The target is the mRNA interferase MazF, from Pseudomonadota.

Target sequence: MIADAGDLVWCDFTPTLGTEQSGRRPALILSPRAYNIASGRSIACPVSSTTGDWAWNLSLPEGLGTKGVVLVDQVRAVHNETRLFRLIERVPDVFLAEVRARLAPLLGMN

Starting minibinder sequence: MTREERLRVLREFVEENREEFERMKRENANNPLRFFLLLVALVTVWIDGEADDVPGLSPRMRRLVEEFKRRLS

Predicted complex (target, then binder):
């Protein structure tokens, strides 16, 4: 499927080798639809039900059907056709902006 | 290297190239997607130790990502 920035989608994070966890997780899409169409890929952060120790992760806002923490430090490019299966819901635009803004401070930038 | 050690190397790399990163941020301020893609690429190298294929990077940005990747080798 082709997603847009702010979409929560079911995404397959199956690694190439050697993990015990395979299967679908919710993912927040950060890249705009035009980029996703043109590149064949989307920039995505997985959502986890467990909080990591990392101070940079963001809990999904209250009021969503999806619960969990957006793992900003696990952002990656994923193939649209092989990895993205179904739209779940959208996040508020202010939350999307907060997630996008987290990468620069993580690297020691403003 | 541990993930924490790789983050320290990434932050040092950014500081060593501070002026270049700040210039690229300013040059892309009206269309921030390309600078955002650079940050994504650096994070994927930090986490996985590998260069991820992130479409849309400029040649200079690709070179910076490869320079960081070599620091982790």
């Amino acid at each position: 499927m082709i997603a847009d920035a702010g979409d929560l989608v079911w995404c397959d994070f199956t690694p190439t080798l050697g993990t015990e966890q395979s299967g679908r997780r919710p993912a927040l899409i950060l890249s705009p639809r035009a980029y996703n169409i043109a590149s064949g890929r989307s920039i995505a952060c997985p959502v986890s039900s467990t909080t990591g120790d990392w101070a940079w992760n963001l809990s999904l806002p209250e009021g969503l059907g999806t619960k969990g923490v957006v793992l900003v430090d696990q952002v990656r490019a994923v193939h649209n056709e092989t990895r993205l299966f179904r739209l779940i819901e959208r996040v508020p635009d202010v939350f999307l902006a907060e997630v996008r803004a987290r990468l620069a401070p993580l690297l020691g930038m403003n | 290297m541990t993930r924490e050690e790789r983050l320290r190397v990434l932050r040092e790399f950014v500081e060593e190239n501070r002026e270049e990163f700040e210039r690229m941020k300013r040059e892309n301020a009206n269309n921030p997607l390309r600078f955002f893609l650079l940050l994504v690429a650096l994070v994927t190298v930090w986490i996985d130790g590998e260069a991820d294929d992130v479409p849309g990077l400029s040649p200079r940005m690709r070179r910076l990502v490869e320079e960081f990747k070599r620091r982790l080798s």

Nothing here is measured in a lab: every structure and every outcome is a computer prediction.

The binder's Leu37, in helix 2, rests against the target's Tyr35 and Ile43, while its loop residue Pro55 meets target Ser39 and Arg41 and makes a backbone hydrogen bond to Tyr35. Are p.Leu37Asn and p.Pro55Met together a predicted gain in affinity? No, they reduce predicted affinity. The binder shifts, with Asn37 only grazing target Pro32 and Met55 lying against target Ala38. Polar asparagine probably suits this hydrophobic patch poorly, though losing the rigid proline could also matter.

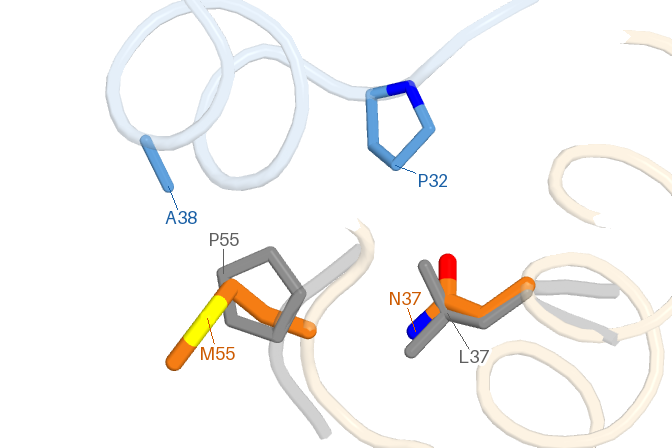
Binder edits p.Leu37Asn and p.Pro55Met near target Pro32 and Ala38, with the old binder overlaid on the new pose, old side chains gray, new ones orange and target residues blue. In every panel, a dashed line is a polar contact in that particular model; some don't hold up in repeat predictions, and the text doesn't count them.

Binder Val14 touches target Met109, and binder Phe36 sits among target Leu30, Ile43, Arg100 and Leu103. Can a variant with p.Val14Phe and p.Phe36Ile be expected to out-bind the parent sequence, meaning the best design so far? No, it falls far short, and no reliable binding pose emerges. Crowding at position 14 and an underfilled pocket at position 36 are both plausible causes.

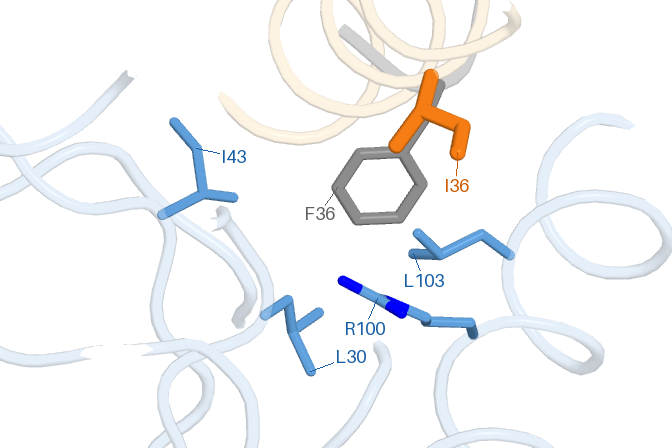
The p.Phe36Ile edit amid target Leu30, Ile43, Arg100 and Leu103.

Phe35, on the binder's helix 2, also leans on target Met109. May I ask whether p.Phe35Ala is bad news for predicted binding? Yes, it is. Ala35 keeps no stable contact with the target, and the binder shifts, its Arg3 trading a salt bridge with target Asp73 for a hydrogen bond to that residue's backbone. A methyl group seems too short to replace the ring.

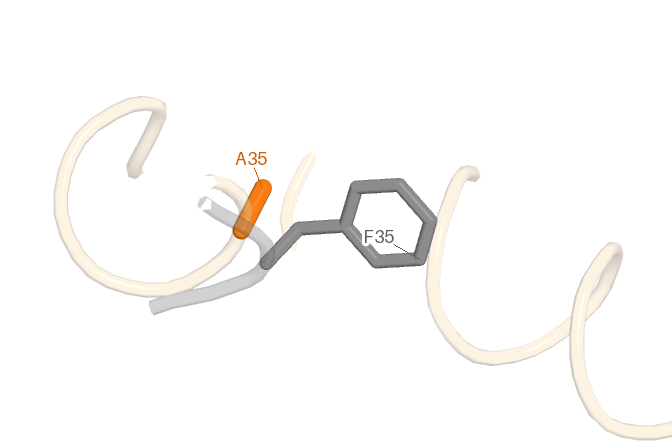
The p.Phe35Ala edit, with the old binder overlaid on the new pose and no target residue near enough to draw.

In helix 1, binder Leu10 lies against target Leu107. Is p.Leu10Phe a gain-of-affinity edit in the prediction? No, computed affinity drops sharply, and the binder cannot be placed with confidence. Both side chains are hydrophobic, so the ring's size and shape are the likely trouble.

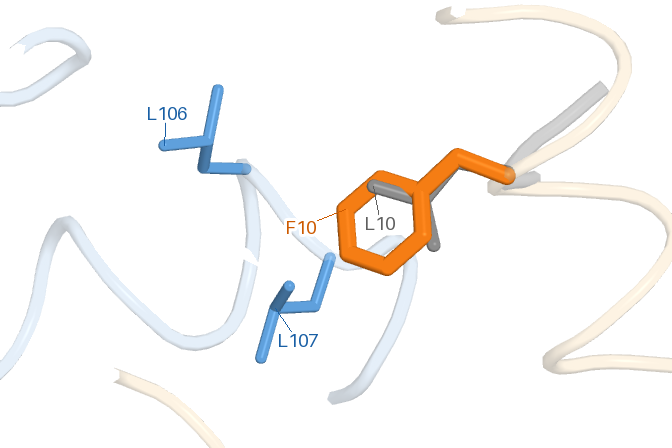
The p.Leu10Phe edit beside target Leu106 and Leu107.

Binder Val43 nestles against target Asp73 and Val75, while Val54, in the binder's loop, brushes target Tyr35 and Ile43. Can the variant with p.Val43Trp and p.Val54Asp out-bind the parent sequence? No, it is predicted to fall far short, with no dependable pose. Tryptophan may be too bulky for valine's space, and aspartate may bring a charge too near hydrophobic surface.

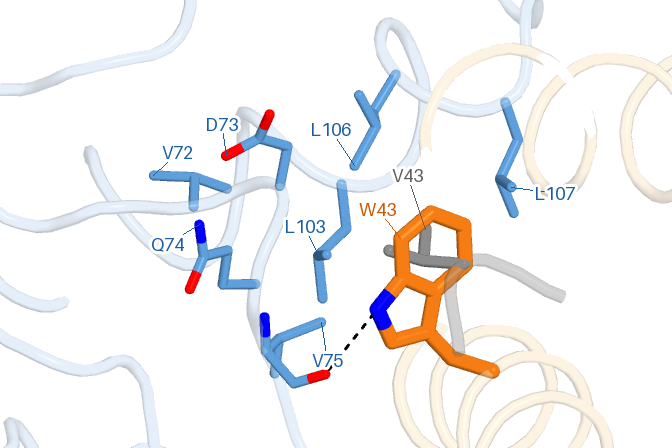
The p.Val43Trp edit facing target Asp73, Val75, Leu103, Leu106 and Leu107.

Leu39 of the binder contacts Leu103 and Ala104 on a target helix. Would you say p.Leu39Tyr is bad news for binding? Yes, the prediction is very bad news. The variant has no convincing pose, perhaps because a large ring with a polar hydroxyl fits badly against this nonpolar surface.

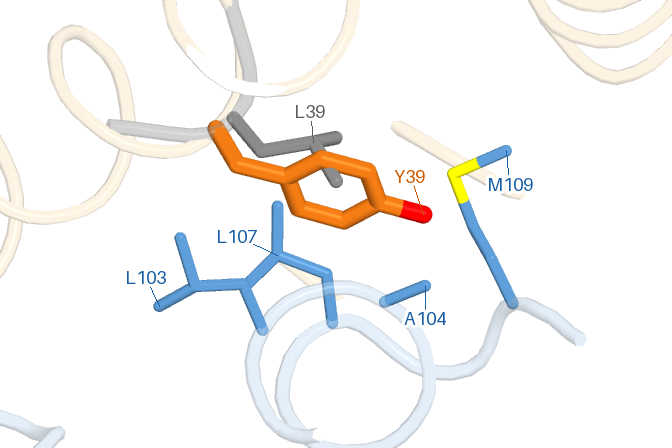
The p.Leu39Tyr variant overlaid on the earlier pose, near target Leu103, Ala104, Leu107 and Met109.

The binder's Phe21, in helix 1, rests on target Met109. Does p.Phe21Arg bring a gain in affinity? No, it greatly reduces predicted affinity and leaves the binder's placement uncertain. A charged side chain is probably a poor partner for the greasy methionine.

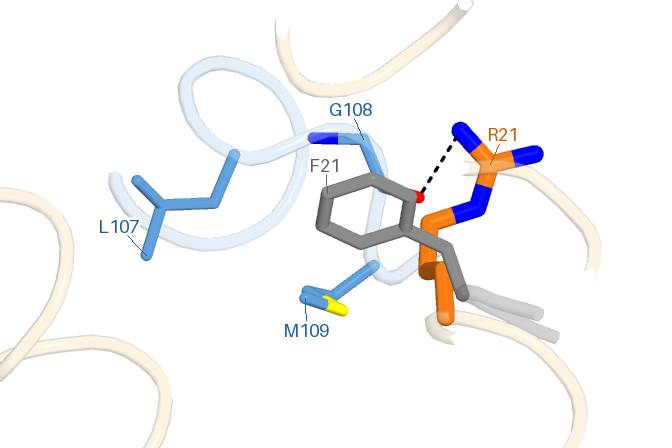
The p.Phe21Arg edit near target Leu107, Gly108 and Met109.

Recall that binder Phe35 touches target Met109 and binder Val54 skims target Tyr35 and Ile43. Can a variant with p.Phe35Leu and p.Val54Met out-bind the parent sequence? No, its modelled binding falls far short. Met54 reaches target Ala77, but Leu35 holds no lasting target contact, binder Val14 leaves target Met109, and binder Leu33 leaves target Pro32 and Tyr35. As with alanine, position 35 seems to miss its ring, although Met54 may share the blame.

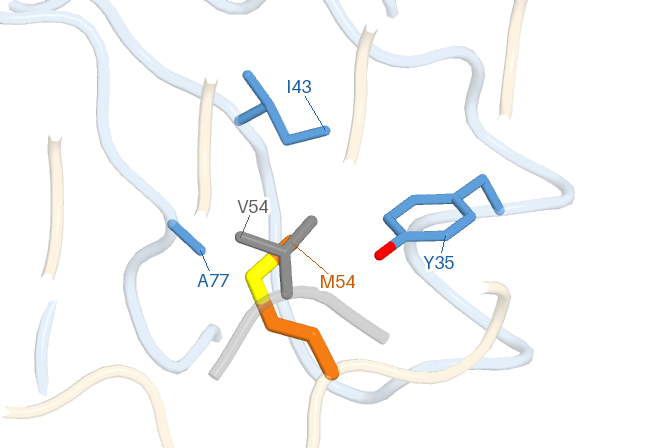
The p.Val54Met edit with target Tyr35, Ile43 and Ala77.

Binder Lys25, in helix 1, hydrogen-bonds to the backbone of Asn110, the target's last residue. If you don't mind my asking, is p.Lys25Ala bad news for binding? Yes, predicted binding is much worse. Ala25 makes no consistent target contact, and a new contact between binder Val43 and target Leu107 does not compensate. The lysine may help tether the target's tail.

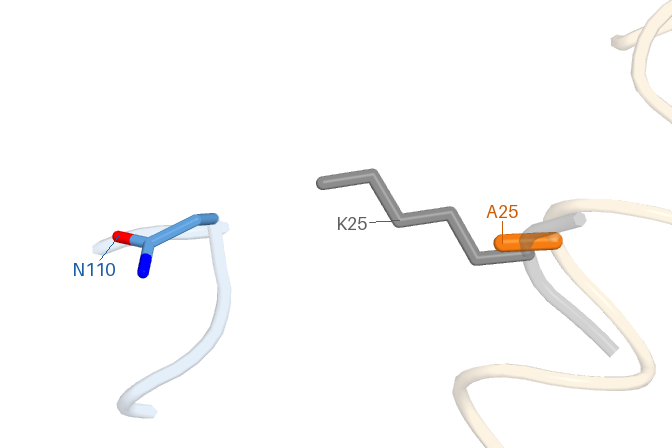
The p.Lys25Ala edit beside target Asn110.

On helix 2, binder Leu39 meets target Leu103 and Ala104, and binder Thr44 meets target Arg76. Do p.Leu39Phe and p.Thr44Ile gain affinity? No, they lower predicted affinity. Phe39 adds target Leu107 and Met109 to its partners and Ile44 stays on Arg76, but binder Phe36 loses target Ile43 and binder Trp46 loses target Trp54. Considering the tyrosine variant too, a ring at 39 may disturb the surrounding fit, though Ile44 could contribute.

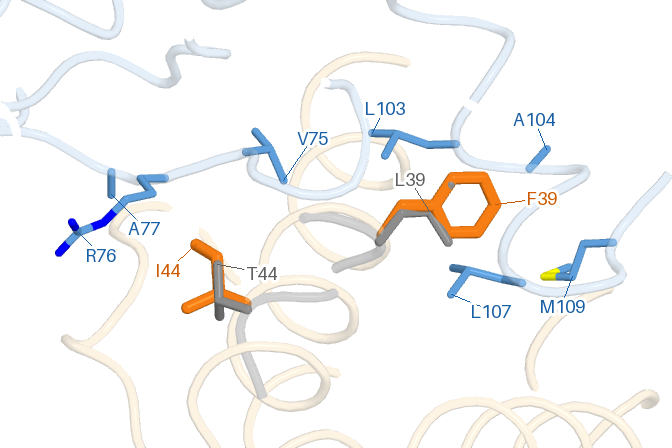
The p.Leu39Phe and p.Thr44Ile edits with target Arg76, Leu103, Ala104, Leu107 and Met109.

Binder Phe21 lies on target Met109, whereas Arg60, in the binder's helix 3, has no regular target partner. Can the variant with p.Phe21Ile and p.Arg60Glu out-bind the parent sequence? Yes, it is predicted to, and these are the first edits carried forward. Ile21 keeps the Met109 contact, and Glu60 stays off the interface. Binder Leu7 gains target Leu106 as binder Trp46 loses it, and binder Val14 and Leu39 gain target Leu107 as binder Leu42 loses it. A smaller, still hydrophobic residue at 21 may let the helices settle better, but neither edit is tested alone.

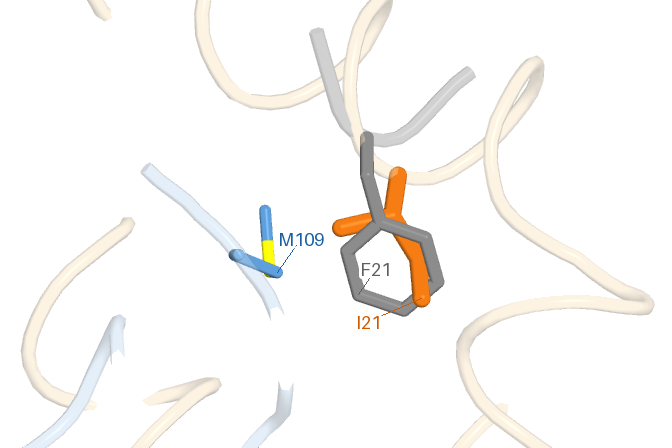
The p.Phe21Ile edit against target Met109.

Binder Val43 now touches target Asp73, Val75, Leu106 and Leu107, and binder Pro55 still engages target Tyr35, Ser39 and Arg41. Might p.Val43Trp with p.Pro55Tyr be bad news for binding? Yes, very bad news in the prediction, which yields no trustworthy pose. Both variants containing Trp43 fare this way, suggesting a tight space, although each carries a second edit.

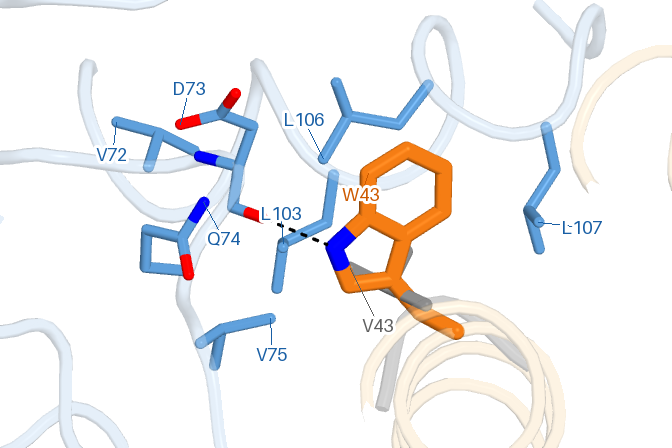
The p.Val43Trp edit among target Asp73, Val75, Leu106 and Leu107.

Leu33, in the binder's helix 2, sits against target Pro32 and Tyr35. Is p.Leu33Met a gain-of-affinity edit? No, predicted affinity falls steeply. Met33 keeps both partners and adds target Ser31, while binder Leu42 and Trp46 replace Leu7 and Leu39 on the target's Leu106 and Leu107 patch. These contacts do not explain so large a loss.

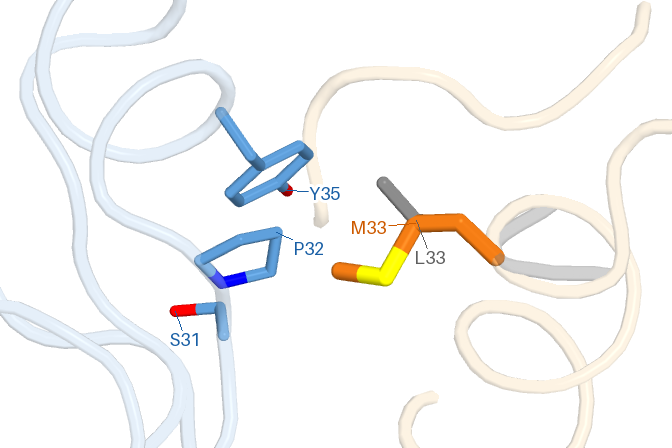
The p.Leu33Met edit with target Ser31, Pro32 and Tyr35.

Binder Glu4, in helix 1, grazes target Trp54, and binder Asp52, in the loop, has no stable target contact. Can a variant with p.Glu4Arg and p.Asp52Ser out-bind the parent sequence? No, its computed binding falls short. Arg4 has no firm target contact, and Ser52 only brushes target Ala77. Among other changes, binder Asp53 gains a salt bridge to target Arg41, but binder Arg3, Val43 and Thr44 lose contacts with target Trp54, Asp73 and Val75, respectively. Those losses may outweigh the gains.

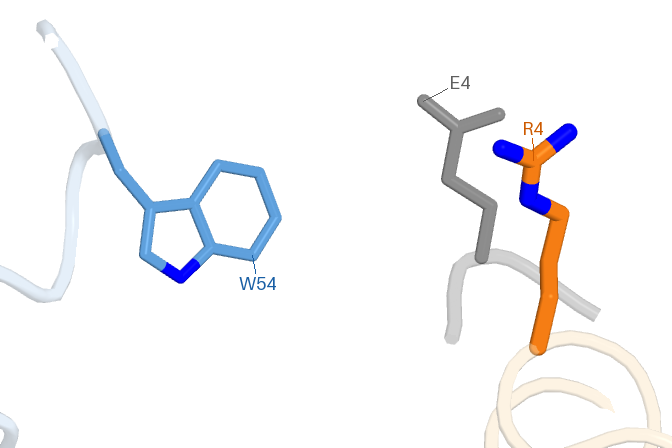
The p.Glu4Arg edit near target Trp54.

Ile47, in the binder loop after helix 2, rests against target Gln74. May I ask whether p.Ile47Arg is bad news for binding? No, it is good news for predicted binding, and the edit joins the parent sequence. Arg47 still touches Gln74 and hydrogen-bonds to the backbone of target Asp73 and Val75. These bonds plausibly outweigh the nearby positive charge of target Arg76 and the loss of binder Thr44's bond to Val75.

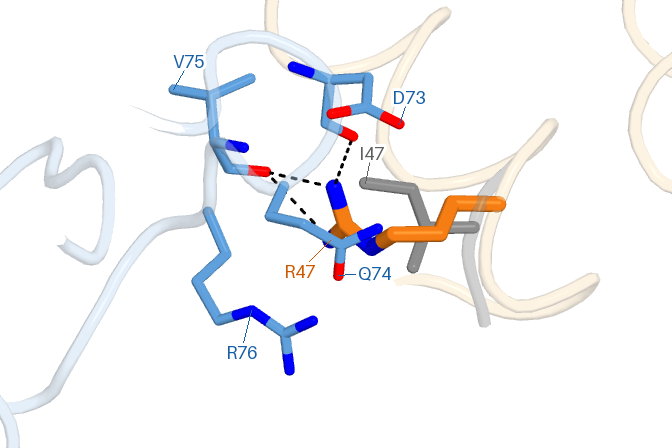
The p.Ile47Arg edit alongside target Asp73, Gln74, Val75 and Arg76.

Binder Thr44 now only skims target Val75 and Arg76, and binder Trp46 lies on target Asp73. Are p.Thr44Gln and p.Trp46Arg a gain-of-affinity pair? Yes, predicted affinity improves, and both are kept. Gln44 rests on target Arg76 and hydrogen-bonds to the backbone of target Ala77. Arg46 forms a salt bridge with target Glu20 and bonds to the Asp73 backbone, while binder Arg47 lets go of target Asp73 and Gln74. Binder Arg6 also gains a salt bridge to Asp73. Long polar side chains appear to suit these acidic groups and exposed backbone, though the credit cannot be divided between the edits.

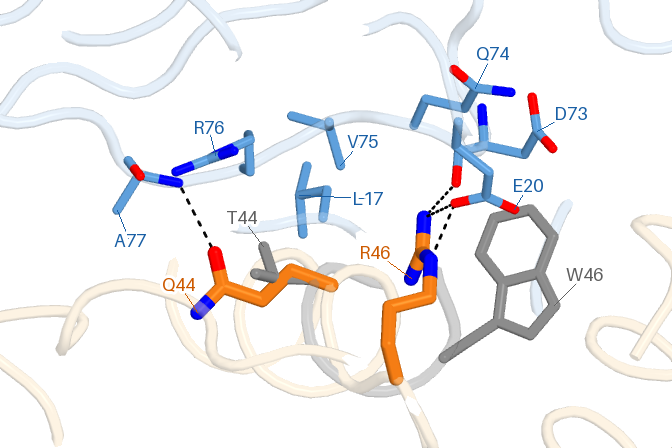
The p.Thr44Gln and p.Trp46Arg edits near target Glu20, Asp73, Arg76 and Ala77, with the old binder overlaid on the new pose.

The best design overall carries p.Phe21Ile, p.Thr44Gln, p.Trp46Arg, p.Ile47Arg and p.Arg60Glu. It is predicted to bind far better than the starting design, through a confidently modelled interface.

Final sequence: MTREERLRVLREFVEENREEIERMKRENANNPLRFFLLLVALVQVRRDGEADDVPGLSPEMRRLVEEFKRRLS

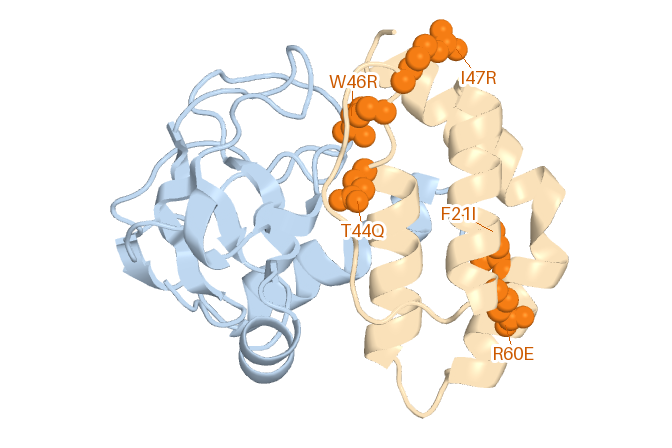
The whole final complex, with the target pale blue, the binder pale orange and side chains that differ from the start as orange spheres.

Against MazF, the predictions favor a closely fitted hydrophobic center. Binder Leu7, Leu10, Val14, Ile21, Phe35, Leu39, Leu42 and Val43 cover the target's stretch from Leu103 to Met109, while binder Leu33, Phe36, Leu37 and Val40 cover the surface around target Pro32, Tyr35 and Ile43. The favored pattern keeps aromatic rings at binder positions 35 and 36 and aliphatic side chains at the rest.

Around that center, they favor long polar side chains: binder Arg3, Arg6 and Arg46 toward the acidic target residues Glu20 and Asp73, and binder Arg11, Arg18 and Gln44 toward the target's backbone. Binder Lys25 and Arg47 have support from single edits, though neither is a main contact in the final complex, and binder Pro55 holds the loop beside target Tyr35.

The predictions argue against rings at binder positions 10 and 39, arginine at 21, methionine at 33 and alanine at 25 or 35. On the weaker evidence of paired edits, they also discourage bulk at 14 or 43, a polar residue at 37, and replacing Phe36, Val54 or Pro55. An edit that adds contacts of its own can still lose, so the predictions favor preserving the fit of the whole interface.